# Side-chain replacements in a minibinder against a Clostridiaceae phosphoesterase

The starting design was a 66-residue helical minibinder that lay against a Clostridiaceae phosphoesterase mainly through its first helix.

Target sequence: MKILVMSDTHGMIDLDKEILEKIDQMDLLIHLGDHYKDALYLGKLKNIKVRAVKGNCDRENVEEEIILELGKHKIFLTHGHQYGVKLNLTRLYYKALELGCNVALFGHTHMPVNMKYDDILIMNPGSLSKPRGGAKASYGIIEIEEENIKSEIIEI

Starting design: GKKERVRRITEYAKVEFELTYPQYLYNTEYYKKHGDEKMIKENEESFIESIKNQVKDAKRKLRKVL

This is the structural model for those sequences.
């Protein structure tokens, strides 16, 4: 199962042909907030399933946080502003642990993160539209195979 | 009890460092890959400040329980 993860797109829906072709290879599109409607548009355009969470700049009518159960993996989706992710990842980590999740996906910082700590995969896909801290525009890819999960940050 | 509260404070500080340092390393690698010398230095300074704050916070919590 292949998942494309994006966050903090802030109204950017005019994506490069390469990214649109990458989406065609995916089973699921995840958007971690600020501006989740960008993912809904892409979902309709590409006829792909979308799961999205509310960011701090988004309006209501979208779940603030989601737990996805995909195979043997529990994946925590949050924008992350609730857990102070601009300071450090400790509260996010403990929340994922409390929820029994082995993956935590977050946004908000506009900077990519791809790390594993104590058997929990922690990823921020960065931002396609407004990268920060000298980062390039980016998105994430997650591949799930039974017991295995792989994660990658793709720079533009 | 007191022993358990002290243990929880020290465990939290350990986790905080163990998450902060790999993130610092990942960011450093990322900026080196892109040749951004300014961000390498800023990332280092941010990490040092983060560690200072972590120590200050742990000291404050310990004084409340000791």
């Amino acid at each position: 199962m292949k998942i494309l993860v994006m966050s903090d797109t802030h109204g950017m829906i005019d994506l490069d042909k390469e990214i649109l072709e990458k989406i065609d290879q995916m089973d699921l599109l995840i958007h971690l907030g600020d501006h989740y409607k960008d993912a809904l548009y892409l979902g309709k355009l590409k006829n792909i399933k979308v799961r999205a969470v509310k960011g701090n700049c988004d309006r209501e009518n979208v779940e603030e946080e989601i737990i996805l159960e995909l195979g043997k993996h529990k994946i925590f989706l949050t924008h992350g502003h609730q857990y102070g992710v601009k300071l450090n990842l400790t509260r996010l980590y403990y929340k994922a642990l409390e929820l029994g999740c082995n993956v935590a996906l977050f946004g908000h910082t506009h900077m990519p993160v791809n790390m594993k700590y104590d058997d929990i995969l922690i990823m921020n896909p960065g931002s396609l539209s407004k990268p920060r801290g000298g980062a390039k525009a980016s998105y994430g890819i997650i591949e799930i195979e039974e017991e295995n999960i792989k994660s990658e940050i793709i720079e533009i | 009890g007191k022993k358990e509260r002290v243990r929880r404070i020290t465990e939290y500080a350990k986790v905080e460092f163990e998450l902060t340092y790999p993130q610092y390393l990942y960011n450093t690698e990322y900026y080196k890959k892109h040749g951004d010398e300014k961000m390498i230095k800023e990332n280092e300074e941010s990490f040092i400040e983060s560690i200072k704050n972590q120590v200050k916070d742990a000291k404050r919590k310990l004084r409340k329980v000791l």

The early part of that helix rested on the target's Thr90, Tyr93, Tyr94 and Tyr117. Its middle crossed a strand at target Val113 to Met115, and its far end reached the target loop from Gly133 to Lys136 and the nearby Glu155.

All structures and binding outcomes here were computed, and none was measured. Each step altered the working design, the best so far, and was compared with it. Replacements were carried forward only where stated.

## 1. Position 19

The binder's Leu19, which lay against target Thr90, Tyr93 and Tyr117, was changed to Trp. The variant ranked worse and could not be placed reliably on the target. The large indole probably overfilled the space between the tyrosines.

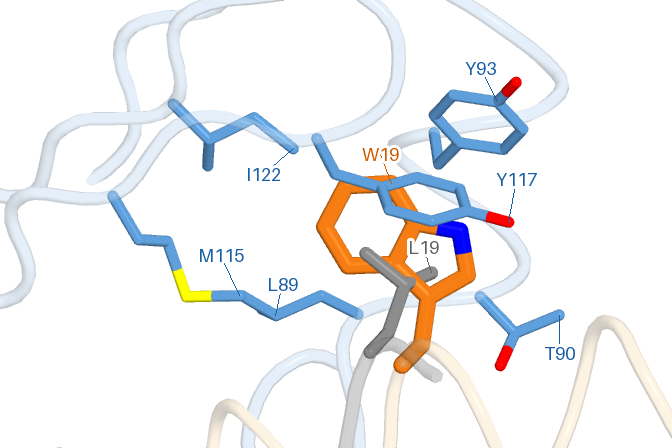
Leu19 to Trp near target Thr90, Tyr93 and Tyr117, with the old side chain gray, the new one orange and target residues blue. In every panel, a dashed line is a polar contact in that particular model; some don't hold up in repeat predictions, and the text doesn't count them.

## 2. Position 15

Val15 to Tyr replaced a small side chain nestled among target Tyr93, Tyr94 and Tyr117. Predicted binding was weaker, and the binder's position became uncertain. This aromatic cluster may have lacked room for another ring.

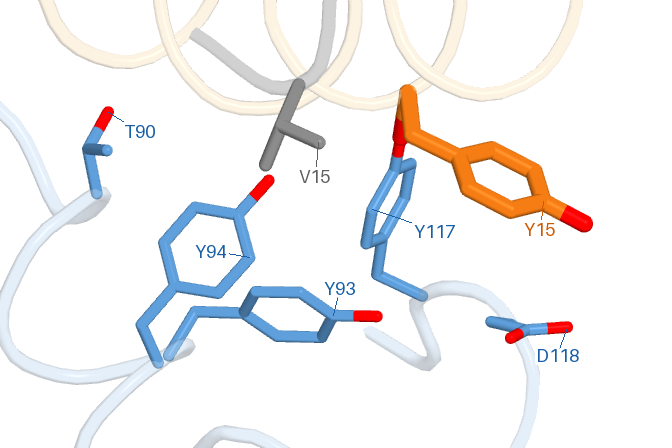
Val15 to Tyr beside target Tyr93, Tyr94 and Tyr117.

## 3. Position 19

Leu19 to Tyr put a phenol where leucine had met target Thr90, Tyr93 and Tyr117. The replacement was predicted to be deleterious, and no dependable arrangement emerged. As with Trp, a rigid ring seemed a poor substitute for a branched aliphatic group.

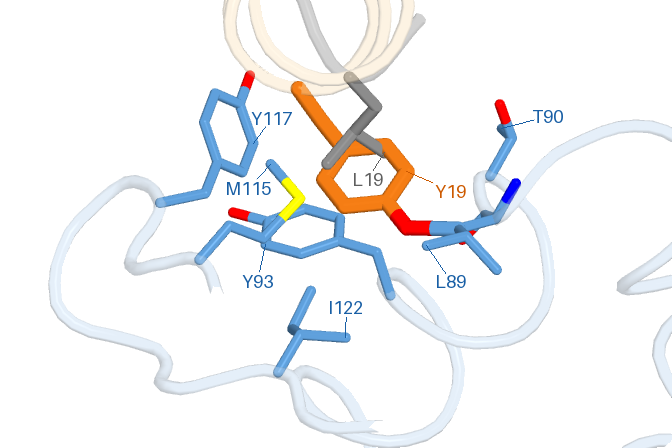
Leu19 to Tyr beside target Thr90, Tyr93 and Tyr117.

## 4. Positions 16 and 18

Glu16 to Tyr was combined with Glu18 to His. The glutamates had hydrogen-bonded to target Asn88 and Tyr117, respectively, and Glu18 had also leaned on that tyrosine. The pair ranked worse, leaving the complex poorly defined. Lost hydrogen bonds were a plausible cause, but the two effects could not be separated.

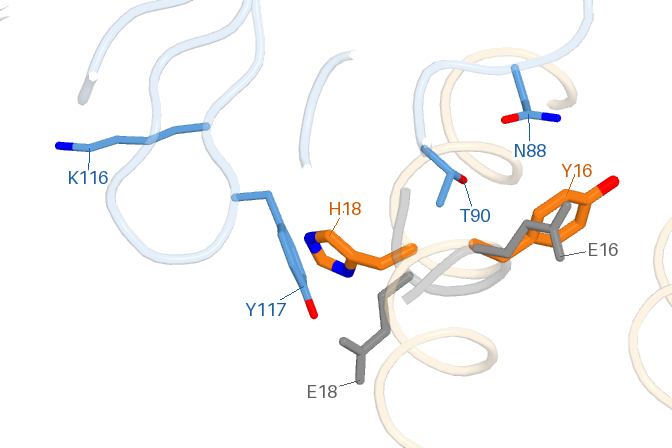
Glu16 to Tyr and Glu18 to His near target Asn88 and Tyr117.

## 5. Position 19

Leu19 to Phe introduced a purely nonpolar ring at the contact with target Thr90, Tyr93 and Tyr117. The variant was predicted to bind worse and had no reliable placement. All three aromatics had now lost ground, suggesting that shape mattered here beyond hydrophobicity.

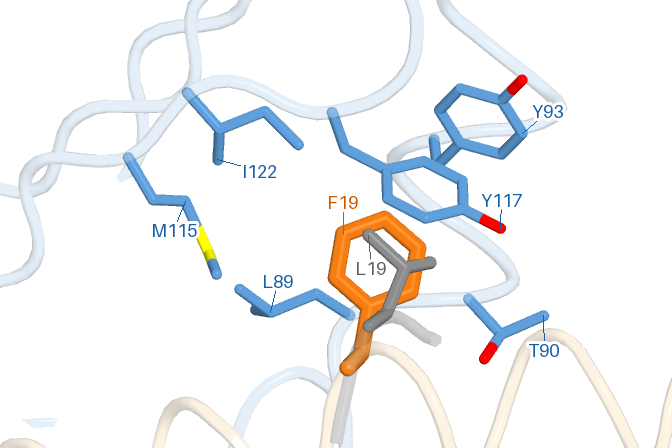
Leu19 to Phe beside target Thr90, Tyr93 and Tyr117.

## 6. Position 23

Gln23 to Asn shortened a side chain that rested on target Leu89. Predicted binding weakened, and the docking was uncertain. Asparagine kept the amide but, being a methylene shorter, perhaps could not reach the leucine.

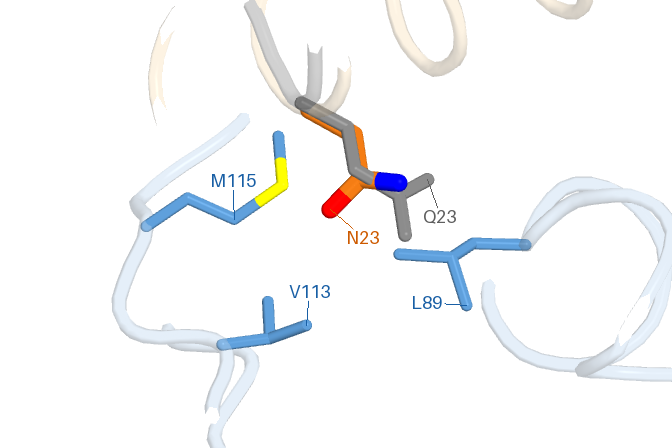
Gln23 to Asn near target Leu89, Val113 and Met115.

## 7. Position 18

Glu18 to Met removed the carboxylate from a residue that both touched and hydrogen-bonded to target Tyr117. The replacement was predicted to be neutral. The hydrogen bond may therefore have been dispensable, although the variant's placement was too uncertain to show what methionine did.

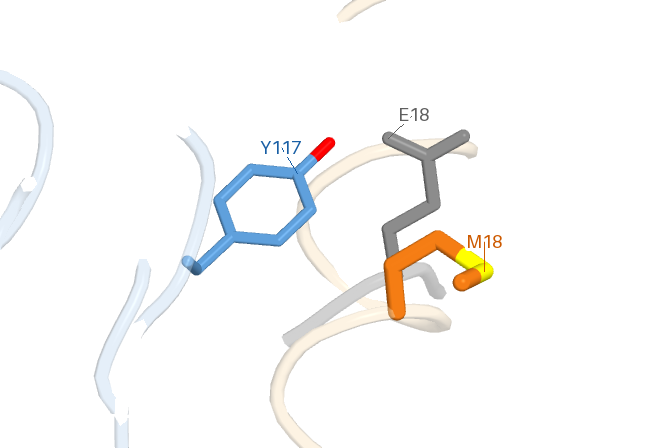
Glu18 to Met beside target Tyr117.

## 8. Positions 26 and 57

Tyr26 to Phe was paired with Asp57 to Glu. Tyr26 had lain on target Val113 and Asn114, while Asp57, in the second helix, had no persistent target contact. The variant ranked better and became the working design with both replacements. Phe26 kept the earlier contacts and added target Pro112; Glu57 still made no lasting contact. Closer ring packing may have helped, but neither replacement could be credited alone.

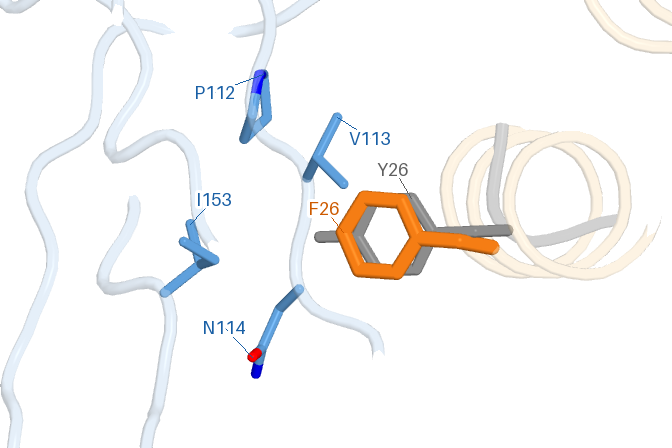
Tyr26 to Phe near target Pro112, Val113 and Asn114.

## 9. Positions 30 and 39

Tyr30 to Lys was made with Met39 to Gln. Tyr30 had contacted target Pro112, Ala135 and Glu155, hydrogen-bonding to Glu155 and the backbone of Lys136. Met39, in the second helix, had touched target Gly133. Predicted binding was far weaker, with no trustworthy arrangement. Losing the well-connected tyrosine was a likely cause, although it was not tested separately.

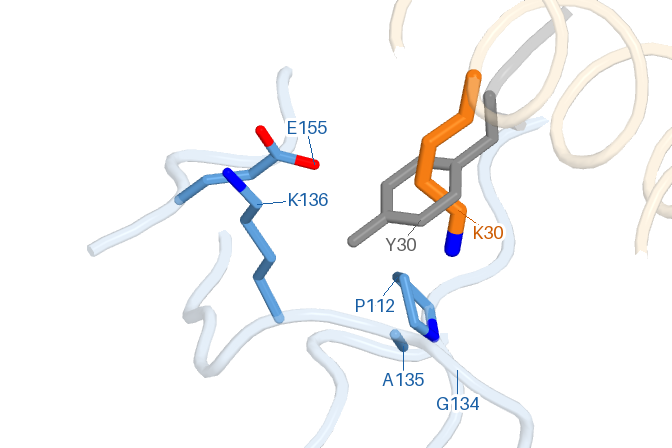
Tyr30 to Lys, overlaid on the earlier pose, near target Pro112, Ala135, Lys136 and Glu155.

## 10. Positions 12 and 16

Tyr12 to Leu accompanied Glu16 to Gln. Tyr12 had covered target Thr90 and Tyr94, and Glu16 had touched Thr90 while hydrogen-bonding to target Asn88. This variant ranked far worse and could not be positioned with confidence. Loss of the ring, the charge or both may have loosened this end of the helix.

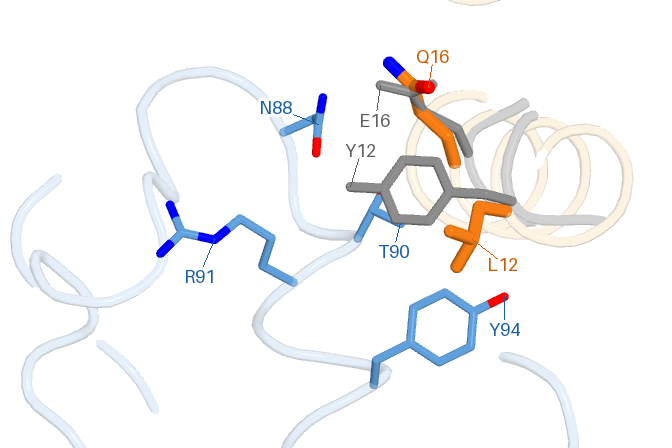
Tyr12 to Leu and Glu16 to Gln, overlaid on the earlier pose, near target Asn88, Thr90 and Tyr94.

## 11. Position 27

Asn27 to Tyr enlarged a residue that only grazed target Pro112. The variant was predicted to bind far better and became the working design. Tyr27 settled against target Met111 and Pro112 and hydrogen-bonded to the proline's backbone. It apparently filled unused space, matching a nonpolar patch while satisfying a polar backbone group.

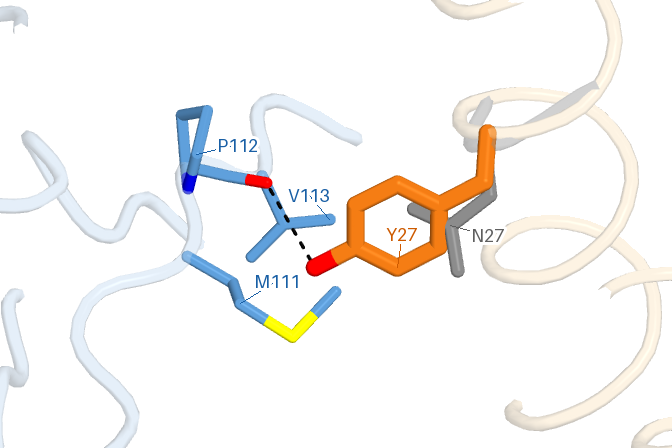
Asn27 to Tyr beside target Met111 and Pro112.

## 12. Position 34

His34 to Lys replaced a residue that rested on target Lys136 and hydrogen-bonded to target Glu155. The replacement was predicted to be strongly deleterious. Lys34 formed a salt bridge with Glu155 but brought its positive charge close to Lys136. Repulsion and lost ring packing probably outweighed the new ion pair.

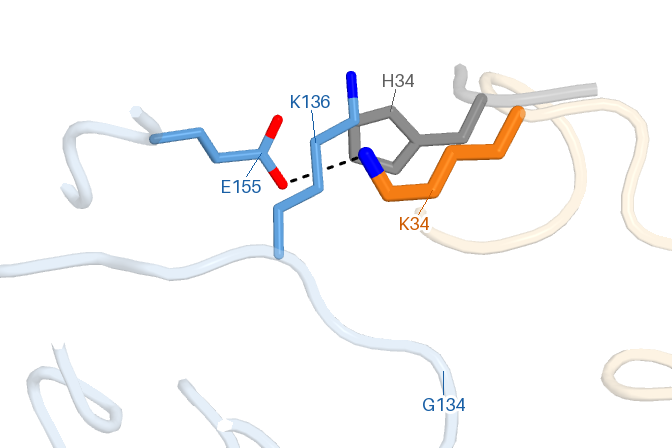
His34 to Lys near target Lys136 and Glu155.

## 13. Position 26

Phe26 to Tyr restored the hydroxyl on the ring lying over target Pro112, Val113 and Asn114. The ranking was essentially unchanged, and Phe was retained. Tyr26 made the same contacts, and binder Met39 regained its contact with target Gly133. Either ring seemed suitable in this background, so the gain in step 8 could not simply be assigned to removing the hydroxyl.

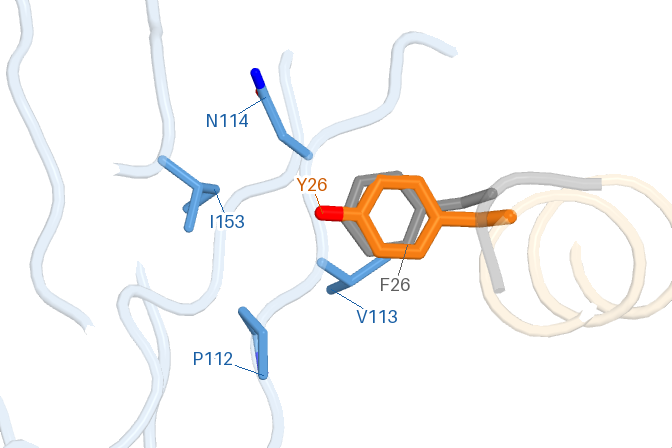
Phe26 to Tyr near target Pro112, Val113 and Asn114.

## 14. Position 16

Glu16 to Thr shortened and neutralized the side chain hydrogen-bonded to target Asn88. Predicted binding was much weaker, and the binding mode was unclear. This single replacement showed that the position mattered. Together with the Tyr and Gln variants, it suggested a preference for a long, acidic hydrogen-bond acceptor.

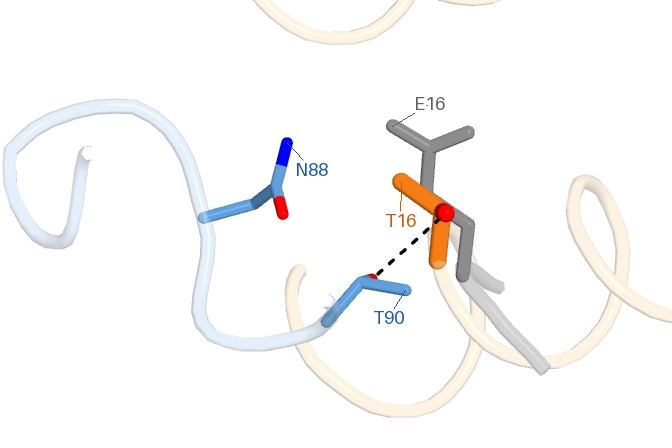
Glu16 to Thr near target Asn88 and Thr90.

## 15. Position 27

Tyr27 to Ile replaced the residue that contacted target Met111 and Pro112 and bonded to the latter's backbone. The variant ranked far worse, without a credible placement. Nonpolar character alone seemed insufficient, as isoleucine had neither tyrosine's reach nor its hydroxyl.

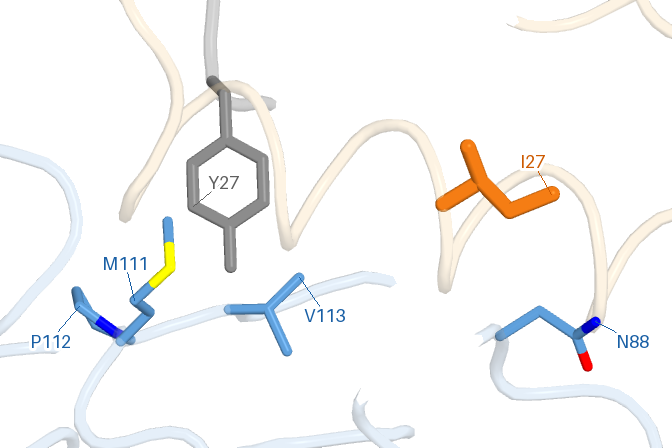
Tyr27 to Ile, overlaid on the earlier pose, near target Met111 and Pro112.

## 16. Position 27

Tyr27 to Gln put a flexible amide in place of the phenol anchored on target Met111 and Pro112. The variant was predicted to bind far worse. Gln27 merely brushed Met111, and the backbone hydrogen bond was gone. Like the original Asn, it probably offered too little surface for this patch.

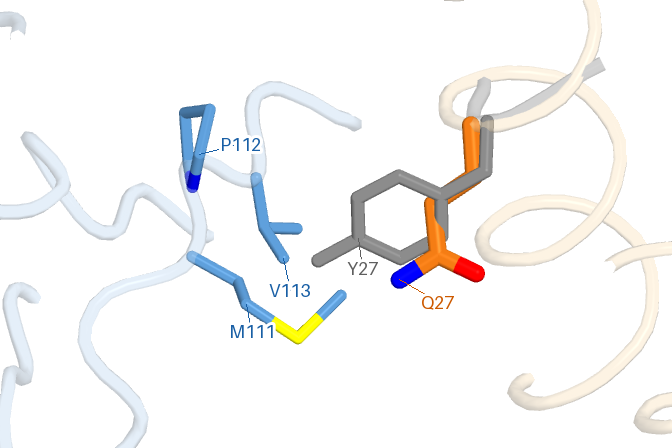
Tyr27 to Gln beside target Met111 and Pro112.

## 17. Position 22

Pro22 to Leu altered a mid-helix residue touching target Met115. Predicted binding was far stronger, and the variant became the working design. Leu22 contacted both Met115 and target Tyr117, while binder Glu16 again touched target Thr90. The longer side chain likely buried more nonpolar surface, and restoring a backbone NH may have steadied the helix.

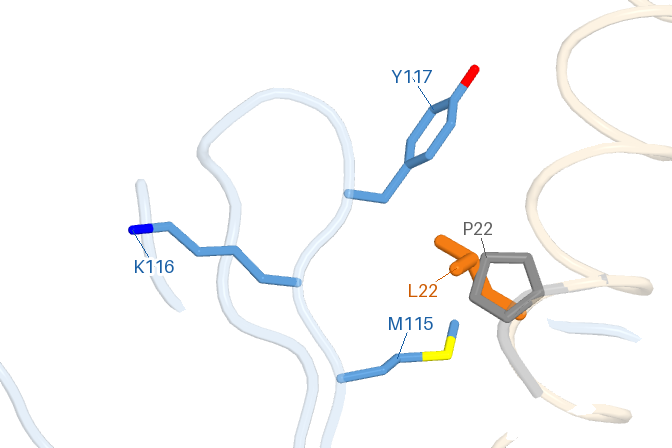
Pro22 to Leu beside target Met115 and Tyr117.

## 18. Positions 20 and 26

Thr20 to Tyr was combined with Phe26 to Gln. Thr20 had skimmed target Asn88, and Phe26 had covered target Pro112, Val113 and Asn114. The combination ranked worse. Tyr20 made only glancing contact with target Leu87 and Asn88. Gln26 touched Val113 and hydrogen-bonded to the backbones of Pro112 and Asn114, but binder Tyr27 and Tyr30 no longer packed against Pro112. The new bonds may not have repaid the lost aromatic packing, although Tyr20 could also have contributed.

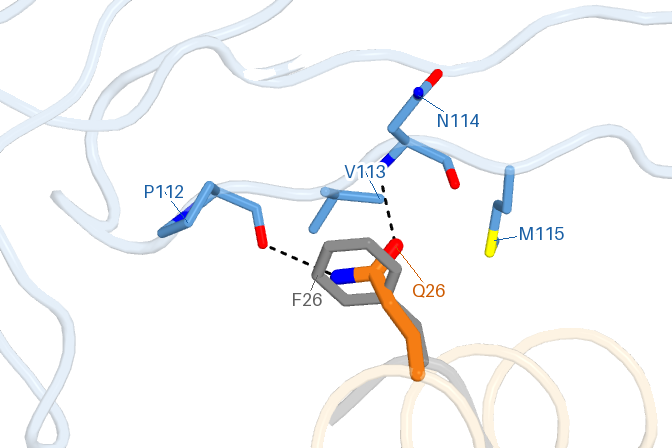
Phe26 to Gln near target Pro112, Val113 and Asn114.

## Final design and the target's preferences

The best design came from step 17 and carried Pro22 to Leu, Tyr26 to Phe, Asn27 to Tyr and Asp57 to Glu. It ranked far better than the start, with a confidently modelled interface.

Final design: GKKERVRRITEYAKVEFELTYLQYLFYTEYYKKHGDEKMIKENEESFIESIKNQVKEAKRKLRKVL

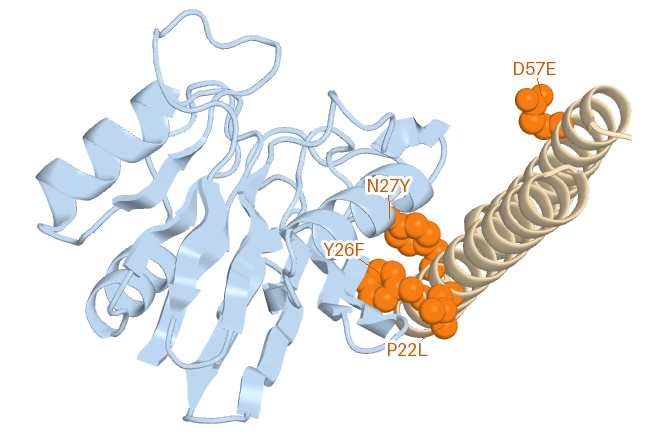
The final complex, with the target pale blue, the binder pale orange and side chains differing from the start as orange spheres.

The predictions favored a first helix with aliphatic side chains facing the target's tyrosine cluster and Met115: Val15, Leu19 and Leu22. Around target Pro112 they favored aromatics, with Phe or Tyr at binder position 26 and Tyr at 27. Binder Tyr12 and Tyr30 also appeared worth keeping, though each was replaced only as part of a pair.

Among the binder's polar residues, the predictions preferred Glu16 for target Asn88, the reach of Gln23 toward target Leu89, and His34 beside target Lys136 and Glu155. Position 18 appeared more tolerant. They disfavored aromatic rings at 15 or 19, proline at 22, shorter side chains at 16, 23 or 27, and lysine at 34, next to the target's own positive charge.